Student: The target is filamentous hemagglutinin from Gammaproteobacteria, possibly just one domain of it, and the binder is a nanobody.

Target sequence: MINKVSGEISAYNSATYPKLKHDLAKQNLHNIASQDSRLAAAIKGDNGKVNFGIGNGSREEADRLGKIWVGDGARPISDGTGLVSADGTRVYRFPKEKPNTPAEFTNTGVQANFEILKDGKRVSNGHMDVTK

Starting design: EVQLVESGGGLVKPGGSLRLSCAASGFTFDKWIMAWFRQAPGKEREFVSAIDNKDRIYYARSVKGRFTISRDNAKNSLYLQMNSLRAEDTAVYYCAAGVVNGDVEDSETYVYWGQGTLVTVSS

A model of the two together, with the target as the first chain:
């Protein structure tokens, strides 16, 4: 018998298979959020807005957080724009680059995206401003 | 596991016709935008046509009037009827599934892509 545990829920005695799946998904989001405040912001959202800011970081930081965001078993999106989680619910979009502009002379924002999908819809899209 | 598998590509003479198919599995087919993109050698992947979750249909200007998109939700299949083919239609054609609140022509709307099927229009 699988004892289901959520980091936010102690509900061993209430488990059914659908509730176990739901509680494990919530525990996974909690674990992601605990690793960086920008990922926590991406999970919390902004008062129901689909698009919102989650802070800034370097390209290296964005890619590191992106790999955490999508988790193990993630697949590259074959057009080269990002990664999708194994269960299809989270997408990381790579920083959108400005070609040939040295970082010390650009004031233009480059953004990476941390997305949540549900039933074929992008329900959350956290924007990270990417610096050099 | 989500899969999109294209078929129906081949060699055809200018003015000819081909019908492309895309078999989809691993997601709720009718809840996504389904689209065709194409990529010619040395060029970026470009939008061809889409049909959204409310059966609204979109075409790139270069193919409107020549290509017809359709889908069969019972068979989880997407189709592209290509008529009056021209040399500039030569490309690898990709089936894609995208989020319904994205811009249909924006490649970042699309999360899942097939492997592609080659269409060559040549005399």
């Amino acid at each position: 018998m699988i004892n289901k545990v959520s980091g936010e829920i102690s509900a061993y005695n209430s488990a059914t298979y659908p509730k176990l799946k739901h509680d494990l998904a919530k525990q996974n989001l909690h674990n992601i959020a605990s690793q960086d405040s920008r990922l926590a912001a991406a999970i919390k959202g902004d008062n129901g807005k689909v698009n919102f800011g989650i802070g800034n970081g370097s390209r290296e930081e964005a890619d590191r957080l992106g790999k955490i965001w999508v988790g193990d078993g993630a697949r590259p999106i074959s057009d080269g724009t990002g990664l999708v989680s194994a269960d299809g619910t989270r997408v990381y979009r790579f920083p959108k680059e400005k070609p040939n502009t040295p970082a010390e002379f650009t004031n233009t924002g480059v953004q990476a995206n941390f997305e949540i999908l549900k039933d074929g819809k992008r329900v959350s899209n956290g924007h990270m401003d990417v610096t050099k | 596991e989500v899969q999109l598998v294209e078929s129906g590509g081949g060699l055809v003479k200018p003015g000819g016709s081909l019908r492309l198919s895309c078999a989809a599995s691993g997601f709720t087919f009718d809840k996504w935008i389904m689209a065709w993109f194409r990529q010619a050698p040395g060029k970026e992947r470009e939008f061809v046509s889409a049909i959204d979750n409310k059966d609204r249909i979109y075409y790139a200007r270069s193919v409107k009037g020549r290509f017809t998109i359709s889908r069969d939700n019972a068979k989880n299949s997407l189709y592209l009827q290509m008529n009056s083919l021209r040399a500039e239609d030569t490309a690898v054609y990709y089936c894609a599934a995208g989020v319904v609140n994205g811009d249909v022509e924006d490649s970042e709307t699309y999360v899942y892509w097939g492997q592609g099927t080659l269409v060559t229009v040549s005399s």

How does this design sit on the target?

Tutor: The structures and binding effects here all come from computation rather than measurement. Numbering runs sequentially along each chain, not by an antibody scheme.

The binder works mostly through CDR3. Its Val99, Val100 and Asn101 lie along target Gly120 to Arg122, and its Val111 rests on target Val84, Val91 and Leu117. Its Glu108 forms a salt bridge with target Lys96. Outside that loop, binder Trp32 covers target Gly120, while framework residues Arg45 and Trp113 meet target Asp79. This is our first template, meaning the best design so far, on which substitutions are made.

Student: Is a design with leucine in place of Val100, aspartate in place of Asn101 and serine in place of Thr109 worth synthesizing for tighter binding?

Tutor: No, it is predicted to bind far worse. In the template, Val100 makes a backbone hydrogen bond with target Gly120, Asn101 bonds to the backbone of target Arg122, and Thr109 only grazes the surface. The variant has no reliable bound structure, and the three effects cannot be separated.

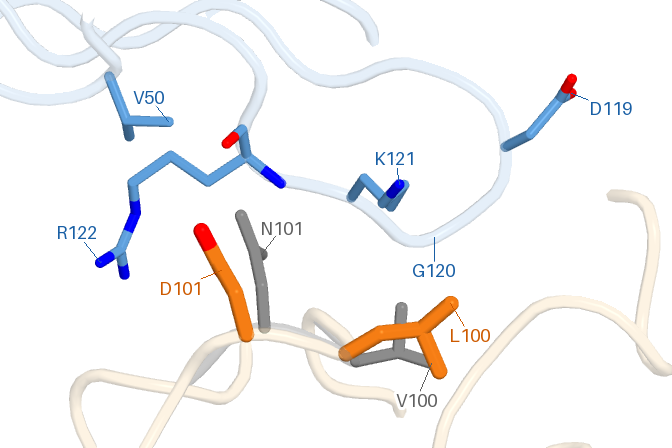
Leucine in place of Val100 and aspartate in place of Asn101 near target Gly120, Lys121 and Arg122, with old side chains gray, new ones orange and target residues blue. Here and below, any dashes link polar atoms that lie close in one sampled model; a bond that most other predictions lack is treated as absent in the text.

Student: Characterise the effect of glutamine in place of Asn101, serine in place of Thr109 and leucine in place of Tyr112.

Tutor: Unfavourable: predicted binding suffers greatly. No dependable pose emerges. The longer glutamine may misplace the hydrogen-bonding amide, and leucine may not cover target Val84 as the tyrosine ring does, but neither change is isolated.

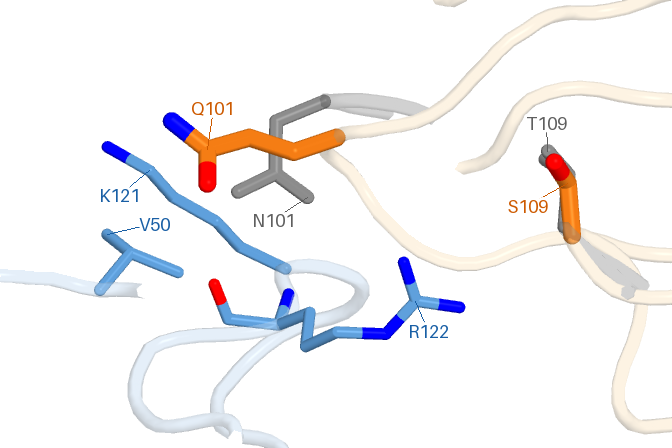
Glutamine in place of Asn101 and serine in place of Thr109, overlaid on the template's pose near target Lys121 and Arg122.

Student: True or false: arginine in place of Lys31, with lysine in place of both Ser107 and Tyr110, makes a weaker binder.

Tutor: True, it is predicted to be much weaker. The template's Lys31 and Ser107 hardly reach the target, whereas Tyr110 has a backbone hydrogen bond to target Arg93. Losing the ring might unsettle CDR3, though the variant's placement is too uncertain to tell.

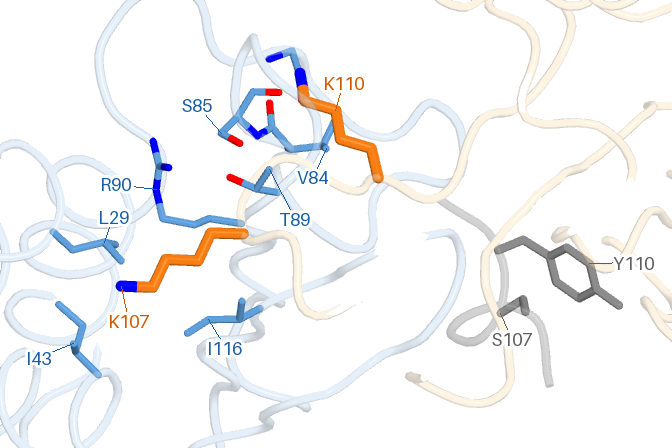
Lysine in place of Ser107 and Tyr110, overlaid on the template's pose, with target residues including Arg75, Val84 and Arg90.

Student: True or false: leucine in place of Glu108 would boost affinity.

Tutor: False; computed affinity drops sharply. The glutamate pairs with target Lys96 and makes backbone hydrogen bonds to target Arg93 and Arg122. With leucine there is no convincing complex, probably because an oily side chain cannot complement this positively charged patch.

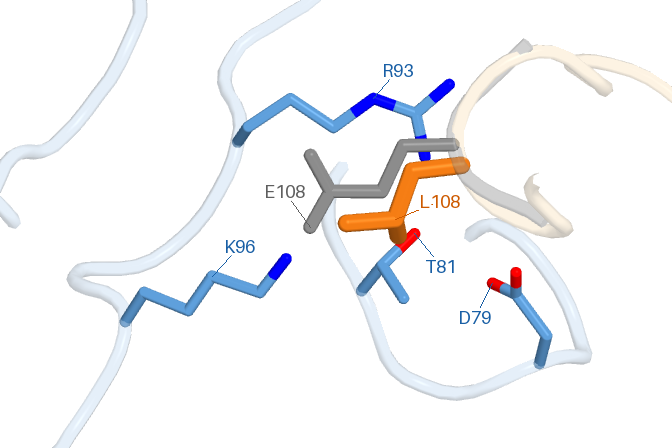
Leucine in place of Glu108, overlaid on the template's pose near target Thr81, Arg93 and Lys96.

Student: Does arginine in place of Ser107 reduce the binder's hold?

Tutor: No, the predicted hold becomes far firmer, and this design becomes the template. Serine only brushes target Asp79, and arginine brushes target Asp79 and Arg93. A long, positive side chain plausibly suits the acidic aspartate, but such light contacts do not explain so large a gain.

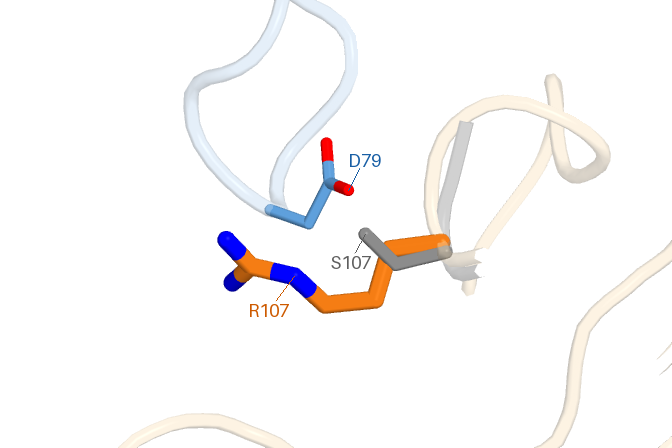
Arginine in place of Ser107, beside target Asp79.

Student: Rate threonine in place of Trp32 as positive, negative or null for affinity.

Tutor: Strongly negative, by prediction. Tryptophan lies against target Gly120, where the absence of a side chain lets a broad ring approach the backbone. Threonine is probably too small to cover that surface, and the variant finds no clear pose.

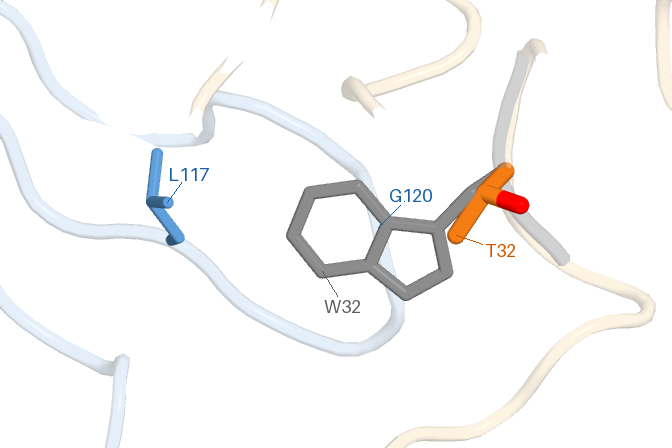
Threonine in place of Trp32, overlaid on the template's pose near target Leu117 and Gly120.

Student: Is a design with aspartate in place of Val99 worth making?

Tutor: No, it is expected to bind far worse. Valine nestles against target Leu117, Gly120, Lys121 and Arg122, while the aspartate variant cannot be placed reliably. Despite the positive residues nearby, this spot seems to need nonpolar packing, and burying a charge is costly.

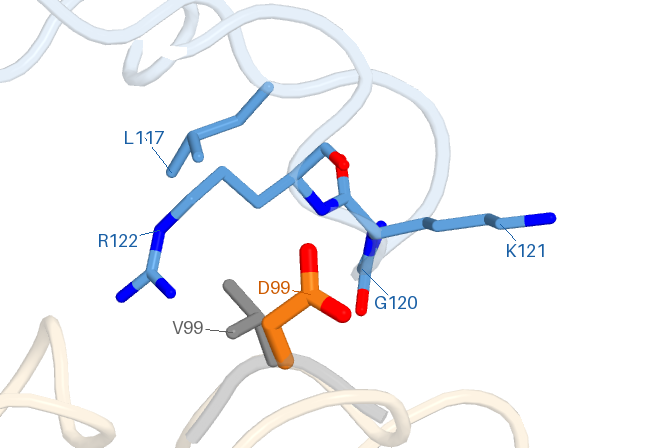
Aspartate in place of Val99, overlaid on the template's pose among target Leu117, Gly120, Lys121 and Arg122.

Student: Characterise serine in place of Asp30, leucine in place of Ile33 and threonine in place of Ile57.

Tutor: Favourable: modelled binding improves, and all three join Arg107 in the template. None of these CDR1 and CDR2 positions has a steady target contact before or after. However, binder Arg107 now forms a salt bridge with target Asp79. That suggests an indirect adjustment of the loops, which cannot be credited to any one substitution.

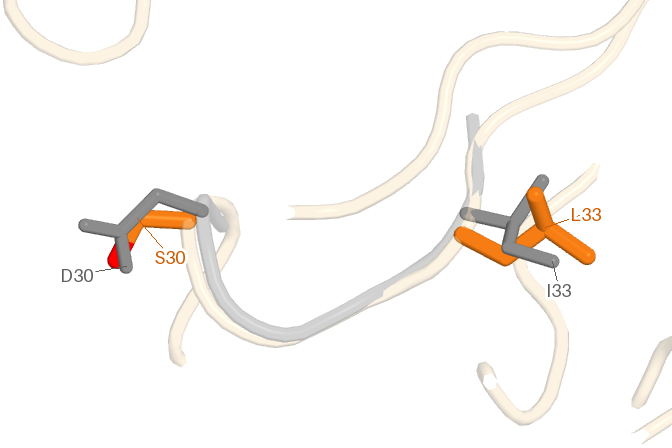
Serine in place of Asp30 and leucine in place of Ile33, with no target residue close enough to draw.

Student: True or false: glycine in place of Asn101 weakens binding.

Tutor: True, predicted binding is far weaker. Asparagine fits against target Lys121 and Arg122 and bonds to the latter's backbone. Glycine removes that side chain and adds flexibility, either of which may explain why no trustworthy pose remains.

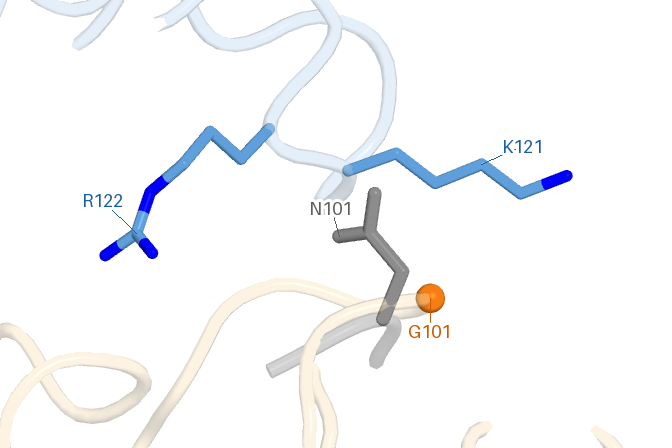
Glycine in place of Asn101, near target Lys121 and Arg122.

Student: True or false: asparagine in place of Trp32 would raise affinity.

Tutor: False; expected affinity falls steeply. As with threonine, the bound arrangement is uncertain. Neither small polar residue appears able to replace the ring over target Gly120.

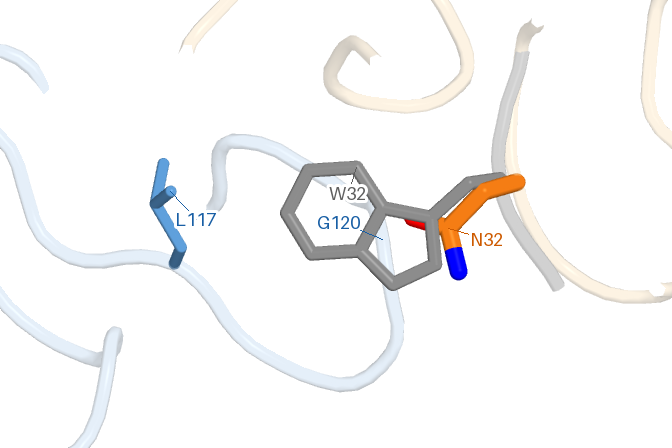
Asparagine in place of Trp32, overlaid on the template's pose near target Leu117 and Gly120.

Student: Do tyrosine in place of Asn101, aspartate in place of Thr109 and methionine in place of Val111 loosen the hold?

Tutor: Yes, the modelled hold is greatly reduced. Tyrosine may not reproduce asparagine's hydrogen bond, and methionine may fit poorly where compact valine meets target Val84, Val91 and Leu117. With three changes and no credible pose, the cause stays open.

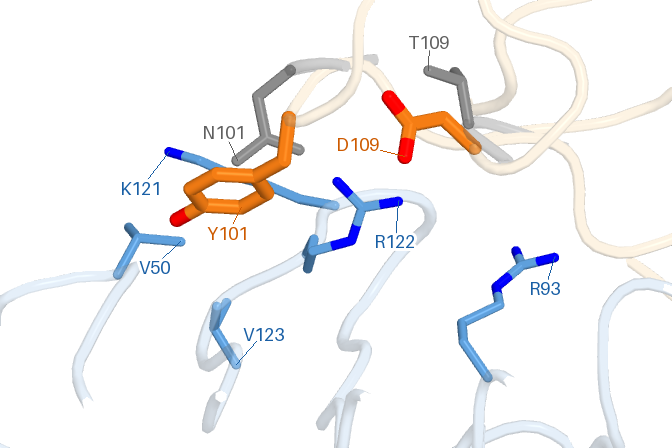
Tyrosine in place of Asn101 and aspartate in place of Thr109, overlaid on the template's pose near target Arg93, Lys121 and Arg122.

Student: Rate aspartate in place of Lys54, isoleucine in place of Arg56 and threonine in place of Val99.

Tutor: Strongly negative for predicted affinity. The two CDR2 positions make no lasting target contact in either design. Threonine keeps valine's neighbours, but binder Tyr112 loses its packing against target Val84.

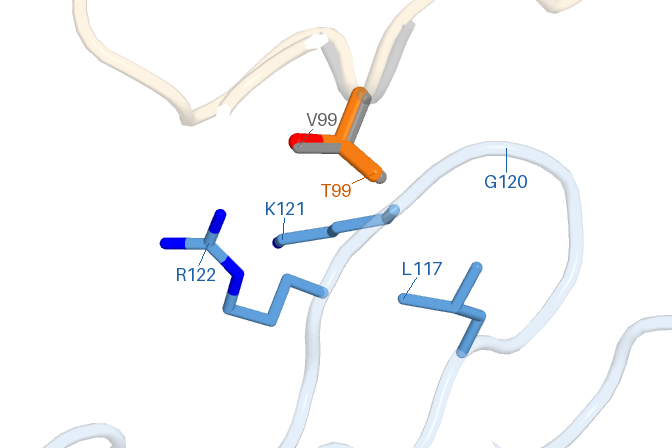
Threonine in place of Val99, among target Leu117, Gly120, Lys121 and Arg122.

Student: Is threonine in place of Val99 worth synthesizing on its own?

Tutor: No, it too is predicted to bind far worse, so the CDR2 changes are not needed for that loss. Again the local contacts persist while binder Tyr112 leaves target Val84. Threonine is shaped like valine, with a hydroxyl for one methyl. Together with the aspartate result, this suggests that polarity is unwelcome beside target Leu117.

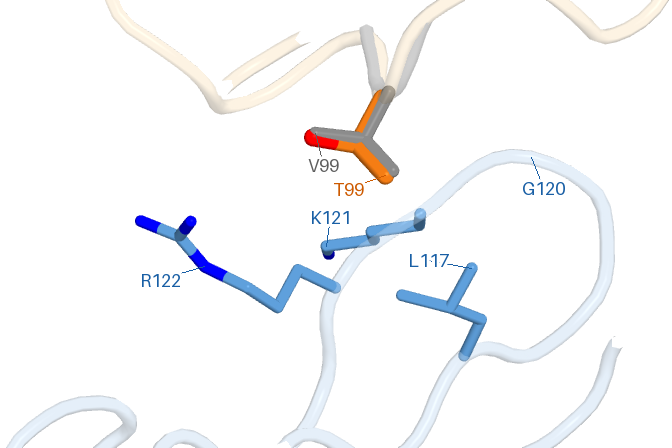
Threonine in place of Val99 as a single substitution, with target Leu117, Gly120, Lys121 and Arg122.

Student: Characterise arginine in place of Val100.

Tutor: Unfavourable: computed binding suffers badly. Valine leans on target Lys121 while its backbone pairs with target Gly120. The variant has no well-defined pose, perhaps because a bulky positive group beside that lysine disturbs the pairing.

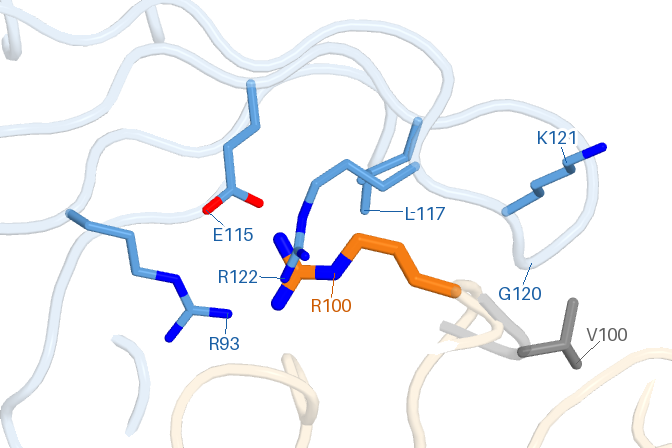
Arginine in place of Val100, overlaid on the template's pose near target Gly120, Lys121 and Arg122.

Student: True or false: asparagine in place of Lys31 makes a weaker binder.

Tutor: False; predicted binding barely shifts, and the template stays. In this template Lys31 has a salt bridge with target Asp119, which asparagine merely skims. Meanwhile, binder Glu1 gains packing and a salt bridge with target Arg75, and binder Val2 loses its backbone hydrogen bond there. These changes may roughly cancel.

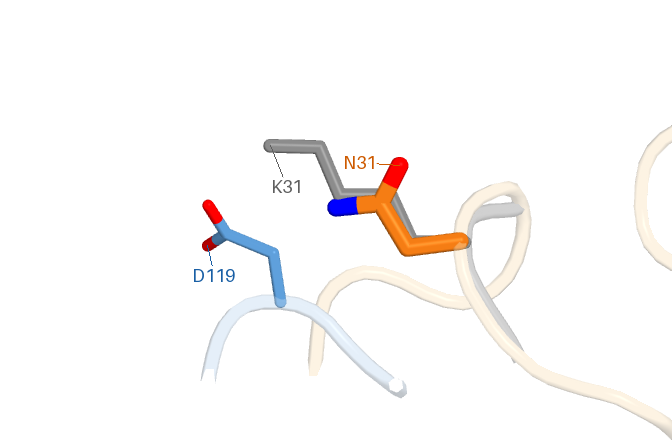
Asparagine in place of Lys31, beside target Asp119.

Student: Which design ranks best overall?

Tutor: The one with serine in place of Asp30, leucine in place of Ile33, threonine in place of Ile57 and arginine in place of Ser107. It is predicted to bind far better than the start, with a confidently modelled interface.

Final design: EVQLVESGGGLVKPGGSLRLSCAASGFTFSKWLMAWFRQAPGKEREFVSAIDNKDRTYYARSVKGRFTISRDNAKNSLYLQMNSLRAEDTAVYYCAAGVVNGDVEDRETYVYWGQGTLVTVSS

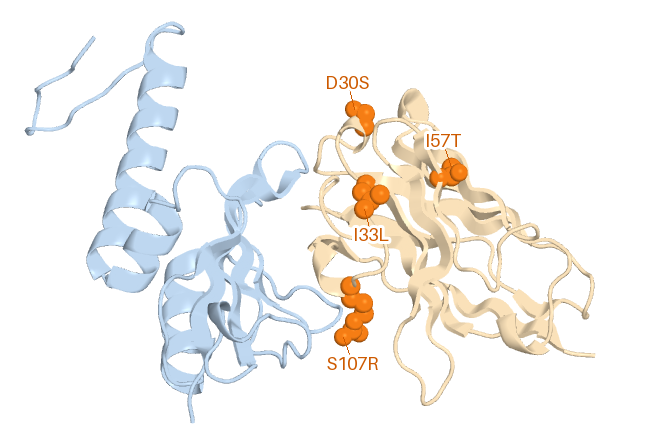
The whole final complex, with the target pale blue, the binder pale orange and side chains that differ from the start as orange spheres.

Student: What does this target want from a binder?

Tutor: The predictions favour nonpolar packing framed by hydrogen bonds and matched charges. On the binder, that means valine at 99 against target Leu117, a broad ring at 32 over target Gly120, and compact Val100 and hydrogen-bonding Asn101 along target Gly120 to Arg122. Binder Val111 and Tyr112 cover the patch around target Val84, though neither is varied alone.

For charge, they favour arginine at binder position 107 near target Asp79, and glutamate at 108 near a target lysine, Lys96 at the start and Lys98 in the final design. Binder Lys31 looks replaceable, and substitutions outside the interface can help. They disfavour polar residues at 99, small polar ones at 32, arginine at 100, removing the side chain at 101, and trading the charge at 108 for a hydrophobic group.